# Shaping a nanobody against a UPF0235 protein

The target is GTO63_10360, a UPF0235 family protein from Chloroflexota, or possibly one domain of it. The site spans several β-strands, a neighboring helix and a charged loop near the N-terminus.

Target sequence: MESKPGDSISFHDRERDPSGAEEDAAVFTVRVVPRASSNVIVGMDGEMLKVKVTASPKKGEANHALVKLLAKVLGVRKNQVEILSGHTARRKVVRVEGLRKSAVLQRIHDQ

Starting nanobody: QVQLQESGGGLVQAGGSLRLSCAASGRTDGIVTTGWFRQAPGKEREFVAAITVTGIFTKYVDSVKGRFTISRDNSKNTVYLEMNSLKPEDTAVYYCGAEVPTNPYGVFLNFDVYWGQGTQVTVSS

Modelled complex:
């Protein structure tokens, strides 16, 4: 019998881990628009967080700008922001260490 | 679906070393985080270590920092836990877990966790 999906233990939400070694993290998707006039988190664009950066779409430049902008808006260090997938795509999966989902939403709202 | 197979457990004297492996098969392209939990008899399952799919972020429970190292080999879809300076209190069944998004197109991702069967680590004094 294989383990069931949806077990209550999670590496991102560790409420059920009594050891106290867990930290919050948020994982979300963004759509990056490069070569924009400004660096700004626009807000929701359908089901994605739309982010404009002035950097070119060339490998690494837009990703660096995205990480810098997210760290600034969310009040975390750049090393707490990681692009998990989509490094060469418009849609990217981003992880932020140290914030739960609700905190990310609030800070984007308050910018 | 994702299948995980742990290996590398066994009996070792205190101060010794083991390397656990967690080999992933099936639809592995959705895995965003892989890690290890352990459960000793009579205790609740506890987090040990985790690594993101990129390998950039790792996390450890305080009791294993400096002794355990989590790593990954992308070419083999395998995550490793190198355990050094083992202590009797490290004795447990070690479970590998992998997080996969249930809603890959949503703004905030939710996850299922797929678990391996576990591998016994026994550290004798």
């Amino acid at each position: 019998m294989e383990s069931k999906p949806g077990d209550s233990i999670s590496f991102h939400d560790r409420e059920r881990d009594p050891s106290g070694a867990e930290e919050d993290a948020a994982v979300f998707t963004v759509r990056v628009v490069p070569r924009a006039s400004s660096n700004v988190i626009v807000g929701m664009d359908g089901e994605m967080l739309k982010v404009k950066v002035t950097a070119s779409p060339k490998k690494g430049e837009a990703n660096h700008a995205l990480v810098k902008l997210l760290a600034k808006v969310l009040g975390v260090r750049k090393n707490q922001v990681e692009i998990l997938s989509g490094h060469t795509a418009r849609r990217k999966v981003v992880r932020v260490e140290g914030l739960r989902k609700s905190a990310v939403l609030q800070r984007i709202h308050d910018q | 679906q994702v299948q995980l197979q742990e290996s590398g457990g066994g009996l070792v004297q205190a101060g010794g070393s083991l390397r656990l492996s967690c080999a992933a098969s099936g639809r592995t392209d959705g895995i965003v985080t892989t890690g290890w939990f352990r459960q000793a008899p009579g205790k609740e399952r506890e987090f040990v270590a985790a690594i993101t799919v990129t390998g950039i972020f790792t996390k450890y429970v305080d009791s294993v920092k400096g002794r355990f190292t989590i790593s990954r080999d992308n070419s083999k879809n395998t995550v490793y836990l190198e355990m050094n300076s083992l202590k009797p209190e490290d004795t447990a069944v070690y479970y590998c877990g992998a997080e996969v998004p249930t809603n890959p197109y949503g703004v905030f991702l939710n996850f299922d966790v797929y678990w391996g069967q576990g591998t016994q680590v026994t550290v004798s004094s």

None of these binders has been made or tested, so every structure and outcome is a computed prediction. Residues are numbered sequentially along each chain, without an antibody numbering scheme. All mutations are in the binder, and each trial is compared with the working design, the best so far.

## The three CDR loops

Problem 1. Is the binder predicted to bind better or worse after V53Y/F108M?

Solution. Worse, apparently. V53 in CDR2 touches target L84, while F108 in CDR3 lies against target F28, K101, V104 and L105. The variant has no reliable pose. Tyrosine may crowd the first spot, or flexible methionine may fill the second less well than a ring.

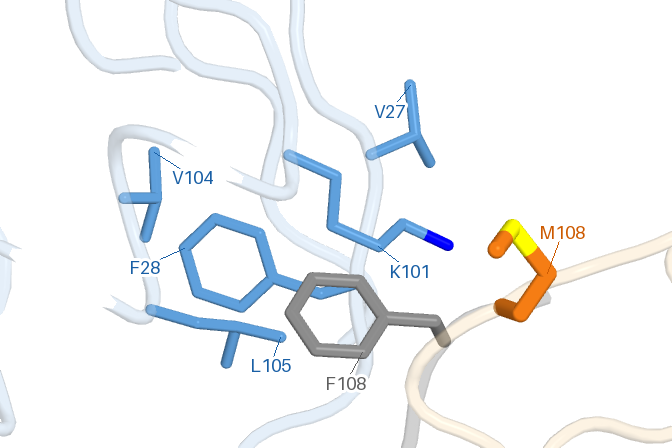
F108M beside target F28, K101, V104 and L105, with the old side chain gray, the new one orange and target residues blue. Each close-up shows one of several predicted models, with close polar atoms joined by dashes; the text follows the consensus of the predictions, so the two can differ.

Problem 2. May I ask whether V32A/F111N is bad news for predicted binding?

Solution. Yes, it is. V32 in CDR1 meets target L84, and F111 in CDR3 meets target H12 and V27. Both mutations remove nonpolar surface, which may explain why the complex becomes uncertain.

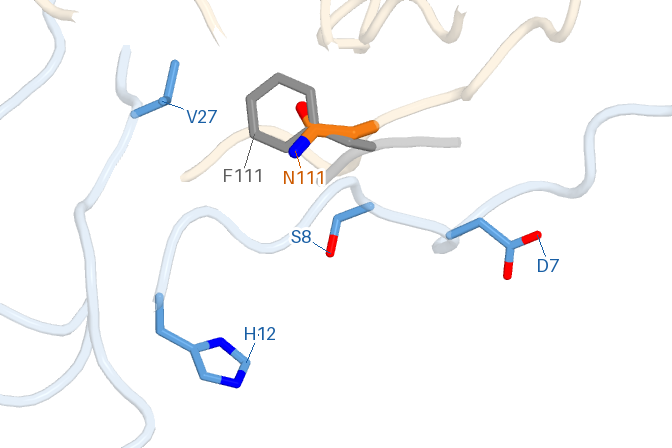
F111N near target H12 and V27.

Problem 3. Could T52G/I56K cost the binder some of its modelled grip?

Solution. Yes, the predicted grip loosens. In CDR2, T52 hydrogen-bonds to target E82 and touches target L84 and R95, while I56 leans on E82. Glycine gives up the hydroxyl. Lysine could in principle pair with E82, but no dependable pose emerges.

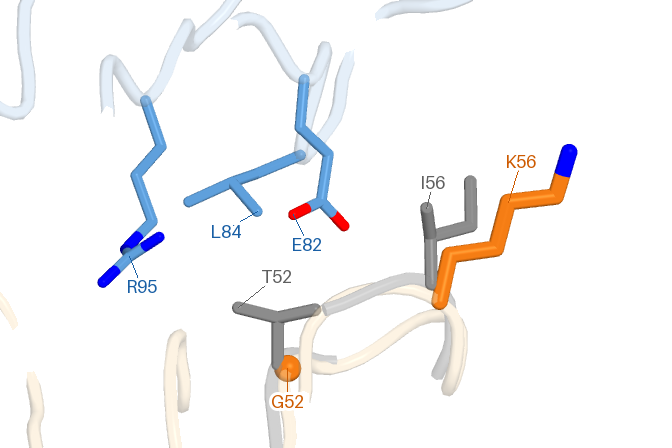
T52G/I56K laid onto the earlier pose, with target E82, L84 and R95.

Problem 4. Would ordering F57L/E99Y give me a better predicted binder?

Solution. No, a worse one. F57 in CDR2 rests on target R95 and E97, and E99 in CDR3 hydrogen-bonds to target S10, H12 and the F11 backbone. The variant's placement is uncertain, and either the lost ring or the lost carboxylate could be responsible.

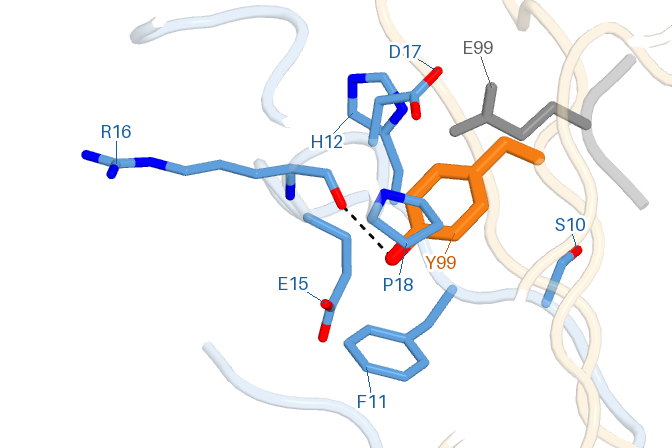
E99Y near target S10, F11 and H12.

Problem 5. Should we expect better or worse binding after T52E/F111H?

Solution. Worse, it seems, with no clear pose. Glutamate replaces the threonine bonded to target E82, plausibly setting like charges together. Histidine also offers target V27 a more polar ring, so the cause remains open.

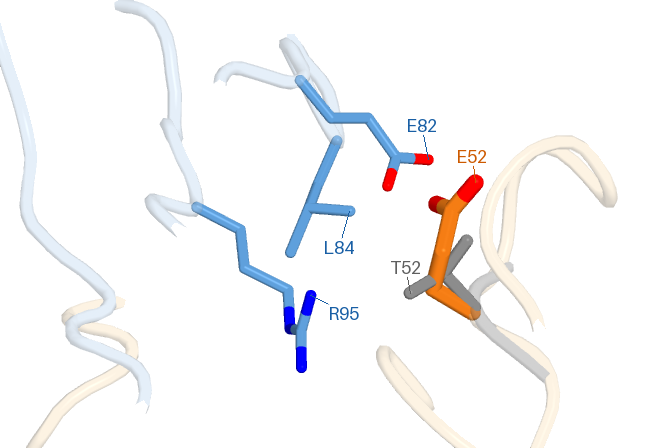
T52E laid onto the earlier pose, with target E82, L84 and R95.

Problem 6. Is N110Y/F111V bad news for modelled binding?

Solution. Yes, the prediction worsens. N110 in CDR3 hydrogen-bonds to target K101, and tyrosine may be too long to do the same. Valine stays nonpolar but has less reach toward target H12 and V27. The variant finds no convincing position.

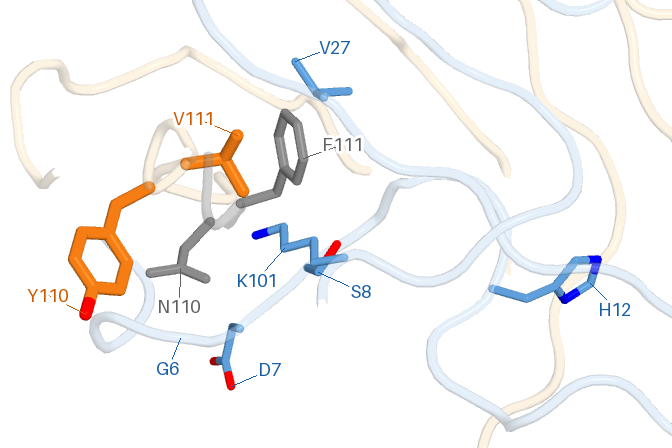
N110Y/F111V with target H12, V27 and K101.

## CDR2 and the return of CDR3

Problem 7. Could F57L alone weaken the predicted grip?

Solution. Yes, it loosens, and the pose becomes unreliable. A flat ring probably covers the long side chains of target R95 and E97 better than leucine does. Since F57L suffices for a loss, trial 4 says little about E99Y.

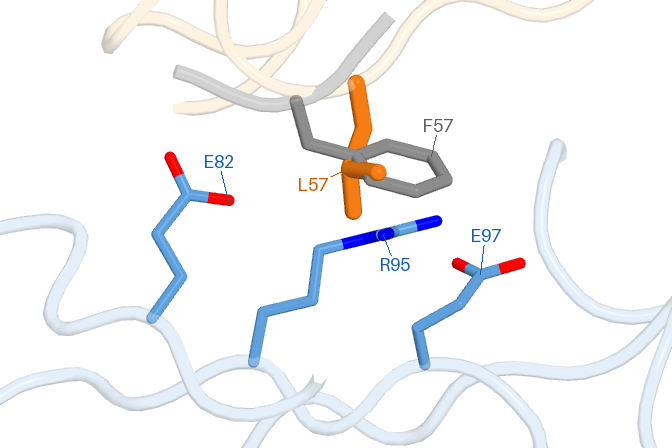
F57L beside target R95 and E97.

Problem 8. Would D112P be expected to give me a better binder?

Solution. No, a worse one, with no settled pose. D112 in CDR3 has no consistent target partner, so contacts do not explain this. Proline may restrict the loop's backbone unfavorably.

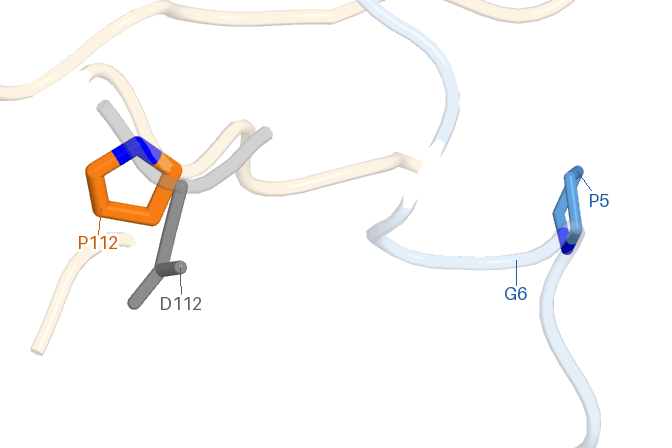
D112P near target P5 and G6.

Problem 9. Is predicted binding better or worse after T54R?

Solution. Worse, apparently. T54 in CDR2 hydrogen-bonds to target E82 and touches target L84. Arginine complements the glutamate's charge, yet yields no trustworthy complex, perhaps because it is too long for this close contact.

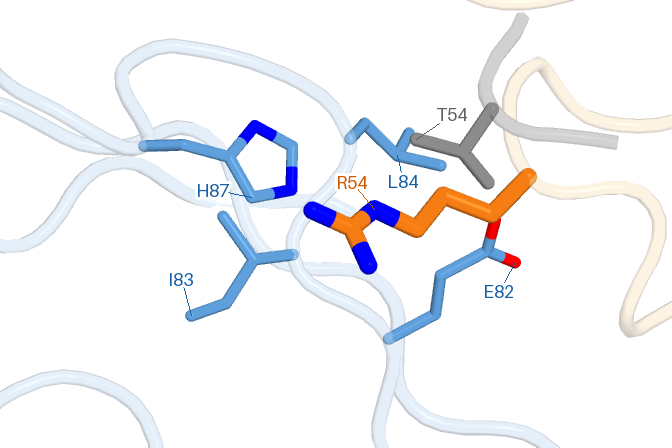
T54R with target E82, L84 and H87.

## CDR3 and the surface between strands and helix

Problem 10. May I ask whether V107D is bad news for computed binding?

Solution. Yes, it is. V107 lies against target M44, E47 and M48, and its backbone pairs with target T29 and E47. Aspartate would put a negative charge beside two methionines and a glutamate, a likely reason the pose becomes doubtful.

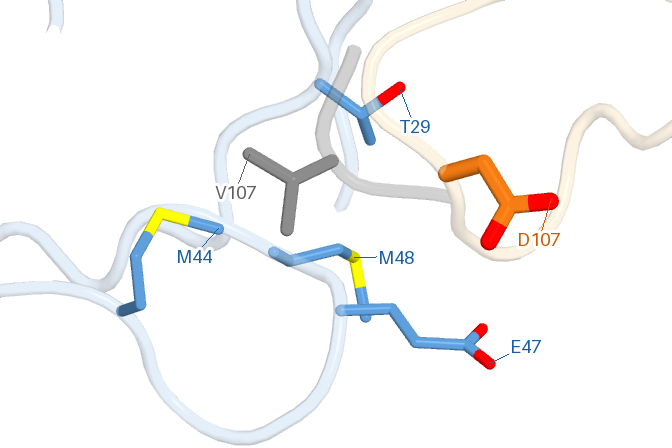
V107D among target T29, M44, E47 and M48.

Problem 11. Could E99R/V107F cost the binder some of its predicted grip?

Solution. No, the grip is predicted to tighten, and this becomes the working design. F107 keeps the backbone bond to target E47 and reaches beyond M44 to target F28, L49, V104, L105 and I108, a nonpolar patch suited to a ring. R99 trades glutamate's bonds with target S10, F11 and H12 for a salt bridge to target D17.

The pose shifts, with binder F37, V113 and W115 meeting target P18 and binder T33 leaving target F11 and H12. Neither mutation can take the credit alone.

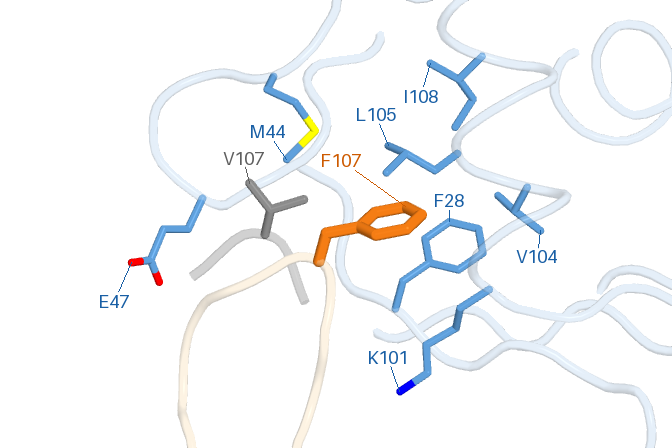
V107F among target F28, M44, V104, L105 and I108.

Problem 12. Would ordering T54N/F108Q give me a better predicted binder?

Solution. No, a far worse one, without a dependable pose. T54 bonds to target E82, and F108 now touches target K101 and L105. Asparagine may miss threonine's bonding geometry, while glutamine offers a polar amide to a surface that seems to prefer a ring.

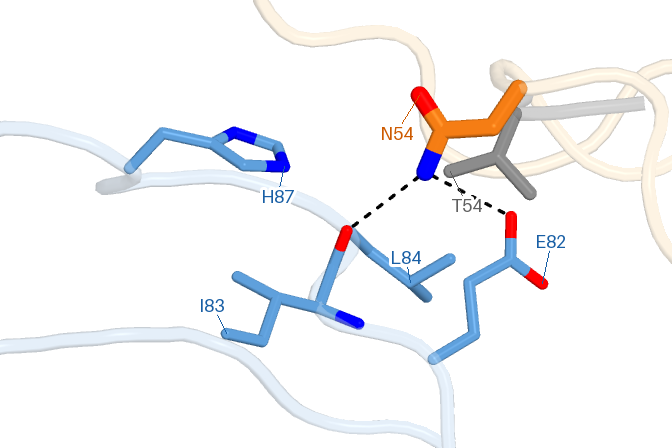
T54N near target E82, L84 and H87.

Problem 13. Is binding expected to be better or worse after F107S/F111G?

Solution. Far worse, apparently. The rings that cover the nonpolar patch around target F28 and the side chain of target V27 both disappear. Losing so much buried surface probably explains the uncertain complex, though the shares cannot be separated.

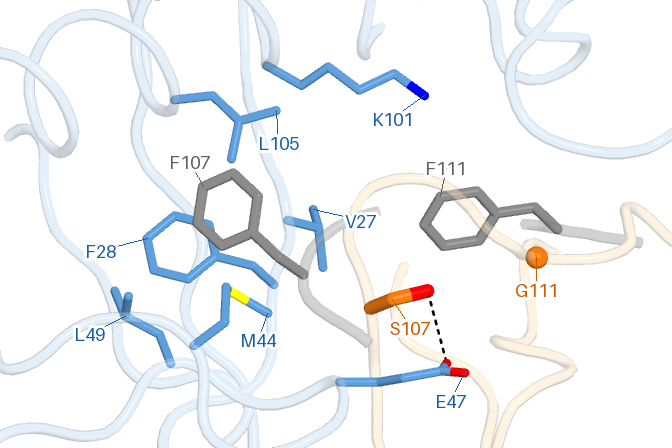
F107S/F111G with target V27, F28, M44, L49 and L105.

Problem 14. Is R99H/F108W bad news for predicted binding?

Solution. No, neither good nor bad, and the working design stays. H99 loses the salt bridge to target D17 and finds no lasting partner. W108 extends from target K101 and L105 to target A26, V27, F28 and V104, while the pose shifts and binder F107 leaves target V104 and I108. Gains and losses may cancel.

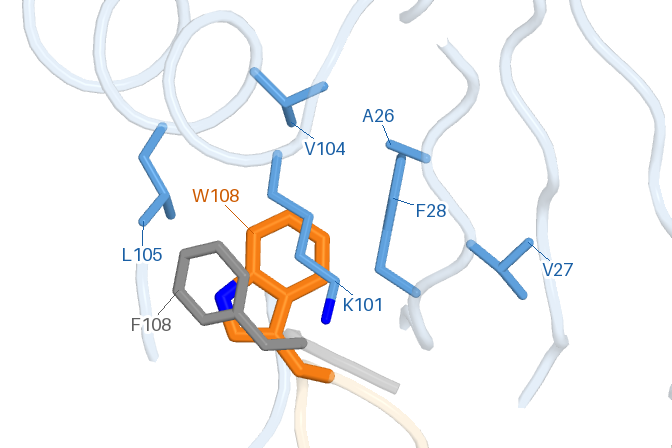
F108W against target A26, V27, F28, K101, V104 and L105.

## CDR3 along the target's strand

Problem 15. Could L109W loosen the modelled grip?

Solution. No, the predicted grip tightens greatly, and L109W joins the working design. L109 touches target V27, F28, T29 and V93. W109 covers V27 and V93, hydrogen-bonds to T29 and pairs its backbone with V27.

As the pose shifts, binder F108 gains target A26, F28 and V104, while binder V32, T52 and V53 leave target L84. The broad indole seems to seat CDR3 better along the strand, outweighing those losses.

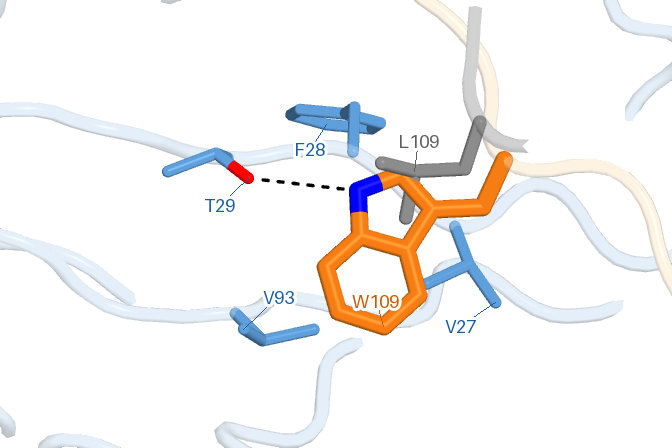
L109W with target V27, F28, T29 and V93.

Problem 16. Would W109L/V113T be expected to give me a better binder?

Solution. No, a far worse one. L109 touches target T29 and V93 but loses the bonds to V27 and T29. In place of V113, which has no steady partner, T113 only grazes target H12 and E15. The pose shifts again, restoring contacts with target L84 and drawing binder F108 off target A26 and V104. This largely reverses trial 15, pointing to the lost tryptophan, although V113T may contribute.

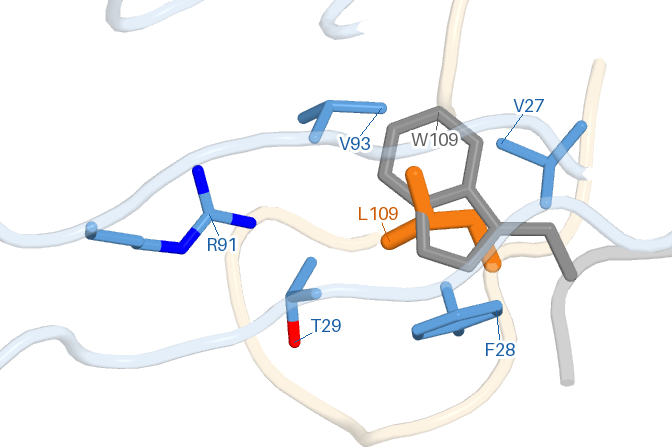
W109L with target V27, T29 and V93.

Problem 17. Is the binder predicted to bind better or worse after G106A?

Solution. Far better, and G106A is kept. G106 only brushes target E47, and A106 only brushes target T29 and E47, so direct contact explains little. Nearby, the backbones of binder P104 and F107 gain hydrogen bonds to target R91 and T29, respectively. Alanine may steady the loop by limiting glycine's freedom. The gain comes despite binder W109 losing its bond to T29, F107 leaving target L105 and F108 leaving target A26.

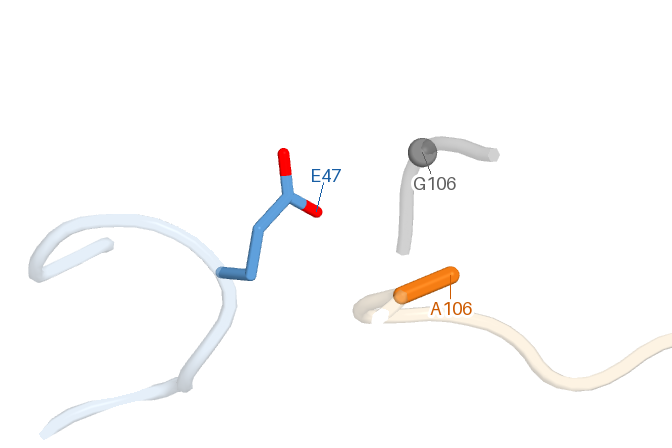
G106A near target E47, with the old binder laid onto the new pose.

## What this target wants

The best design carries E99R/G106A/V107F/L109W. It has a confidently modelled interface and is predicted to bind far better than the starting nanobody.

Final nanobody: QVQLQESGGGLVQAGGSLRLSCAASGRTDGIVTTGWFRQAPGKEREFVAAITVTGIFTKYVDSVKGRFTISRDNSKNTVYLEMNSLKPEDTAVYYCGARVPTNPYAFFWNFDVYWGQGTQVTVSS

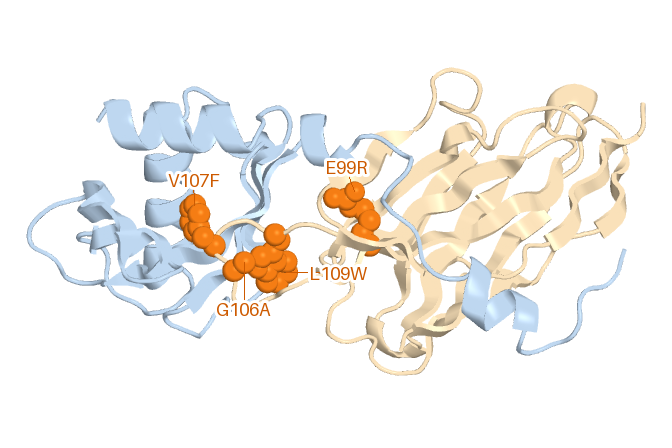
The final complex, with the target pale blue, the binder pale orange and the side chains that differ from the start as orange spheres.

The predictions favor an aromatic CDR3 whose backbone pairs with the target strand at V27 and T29. Binder F107 covers target F28, M44, M48 and L49, F108 lies against the helix at target K101, V104 and L105, and W109 spans target V27 and V93. Alanine is preferred to glycine at binder position 106. Binder N110 and F111 add contacts with target K101 and V27, though neither is tested alone.

In CDR2, the predictions favor short hydroxyl side chains at 52 and 54 for target E82, and a ring at 57 over target E97. The target's charged loop pairs its D17 with binder R99 and its R14 with binder D112, although the R99 bridge is not shown to be essential.

They disfavor aspartate at binder position 107, arginine at 54, leucine at 57 and proline at 112, all tried on the starting design. Paired mutations also caution against smaller or more polar replacements for the CDR3 rings.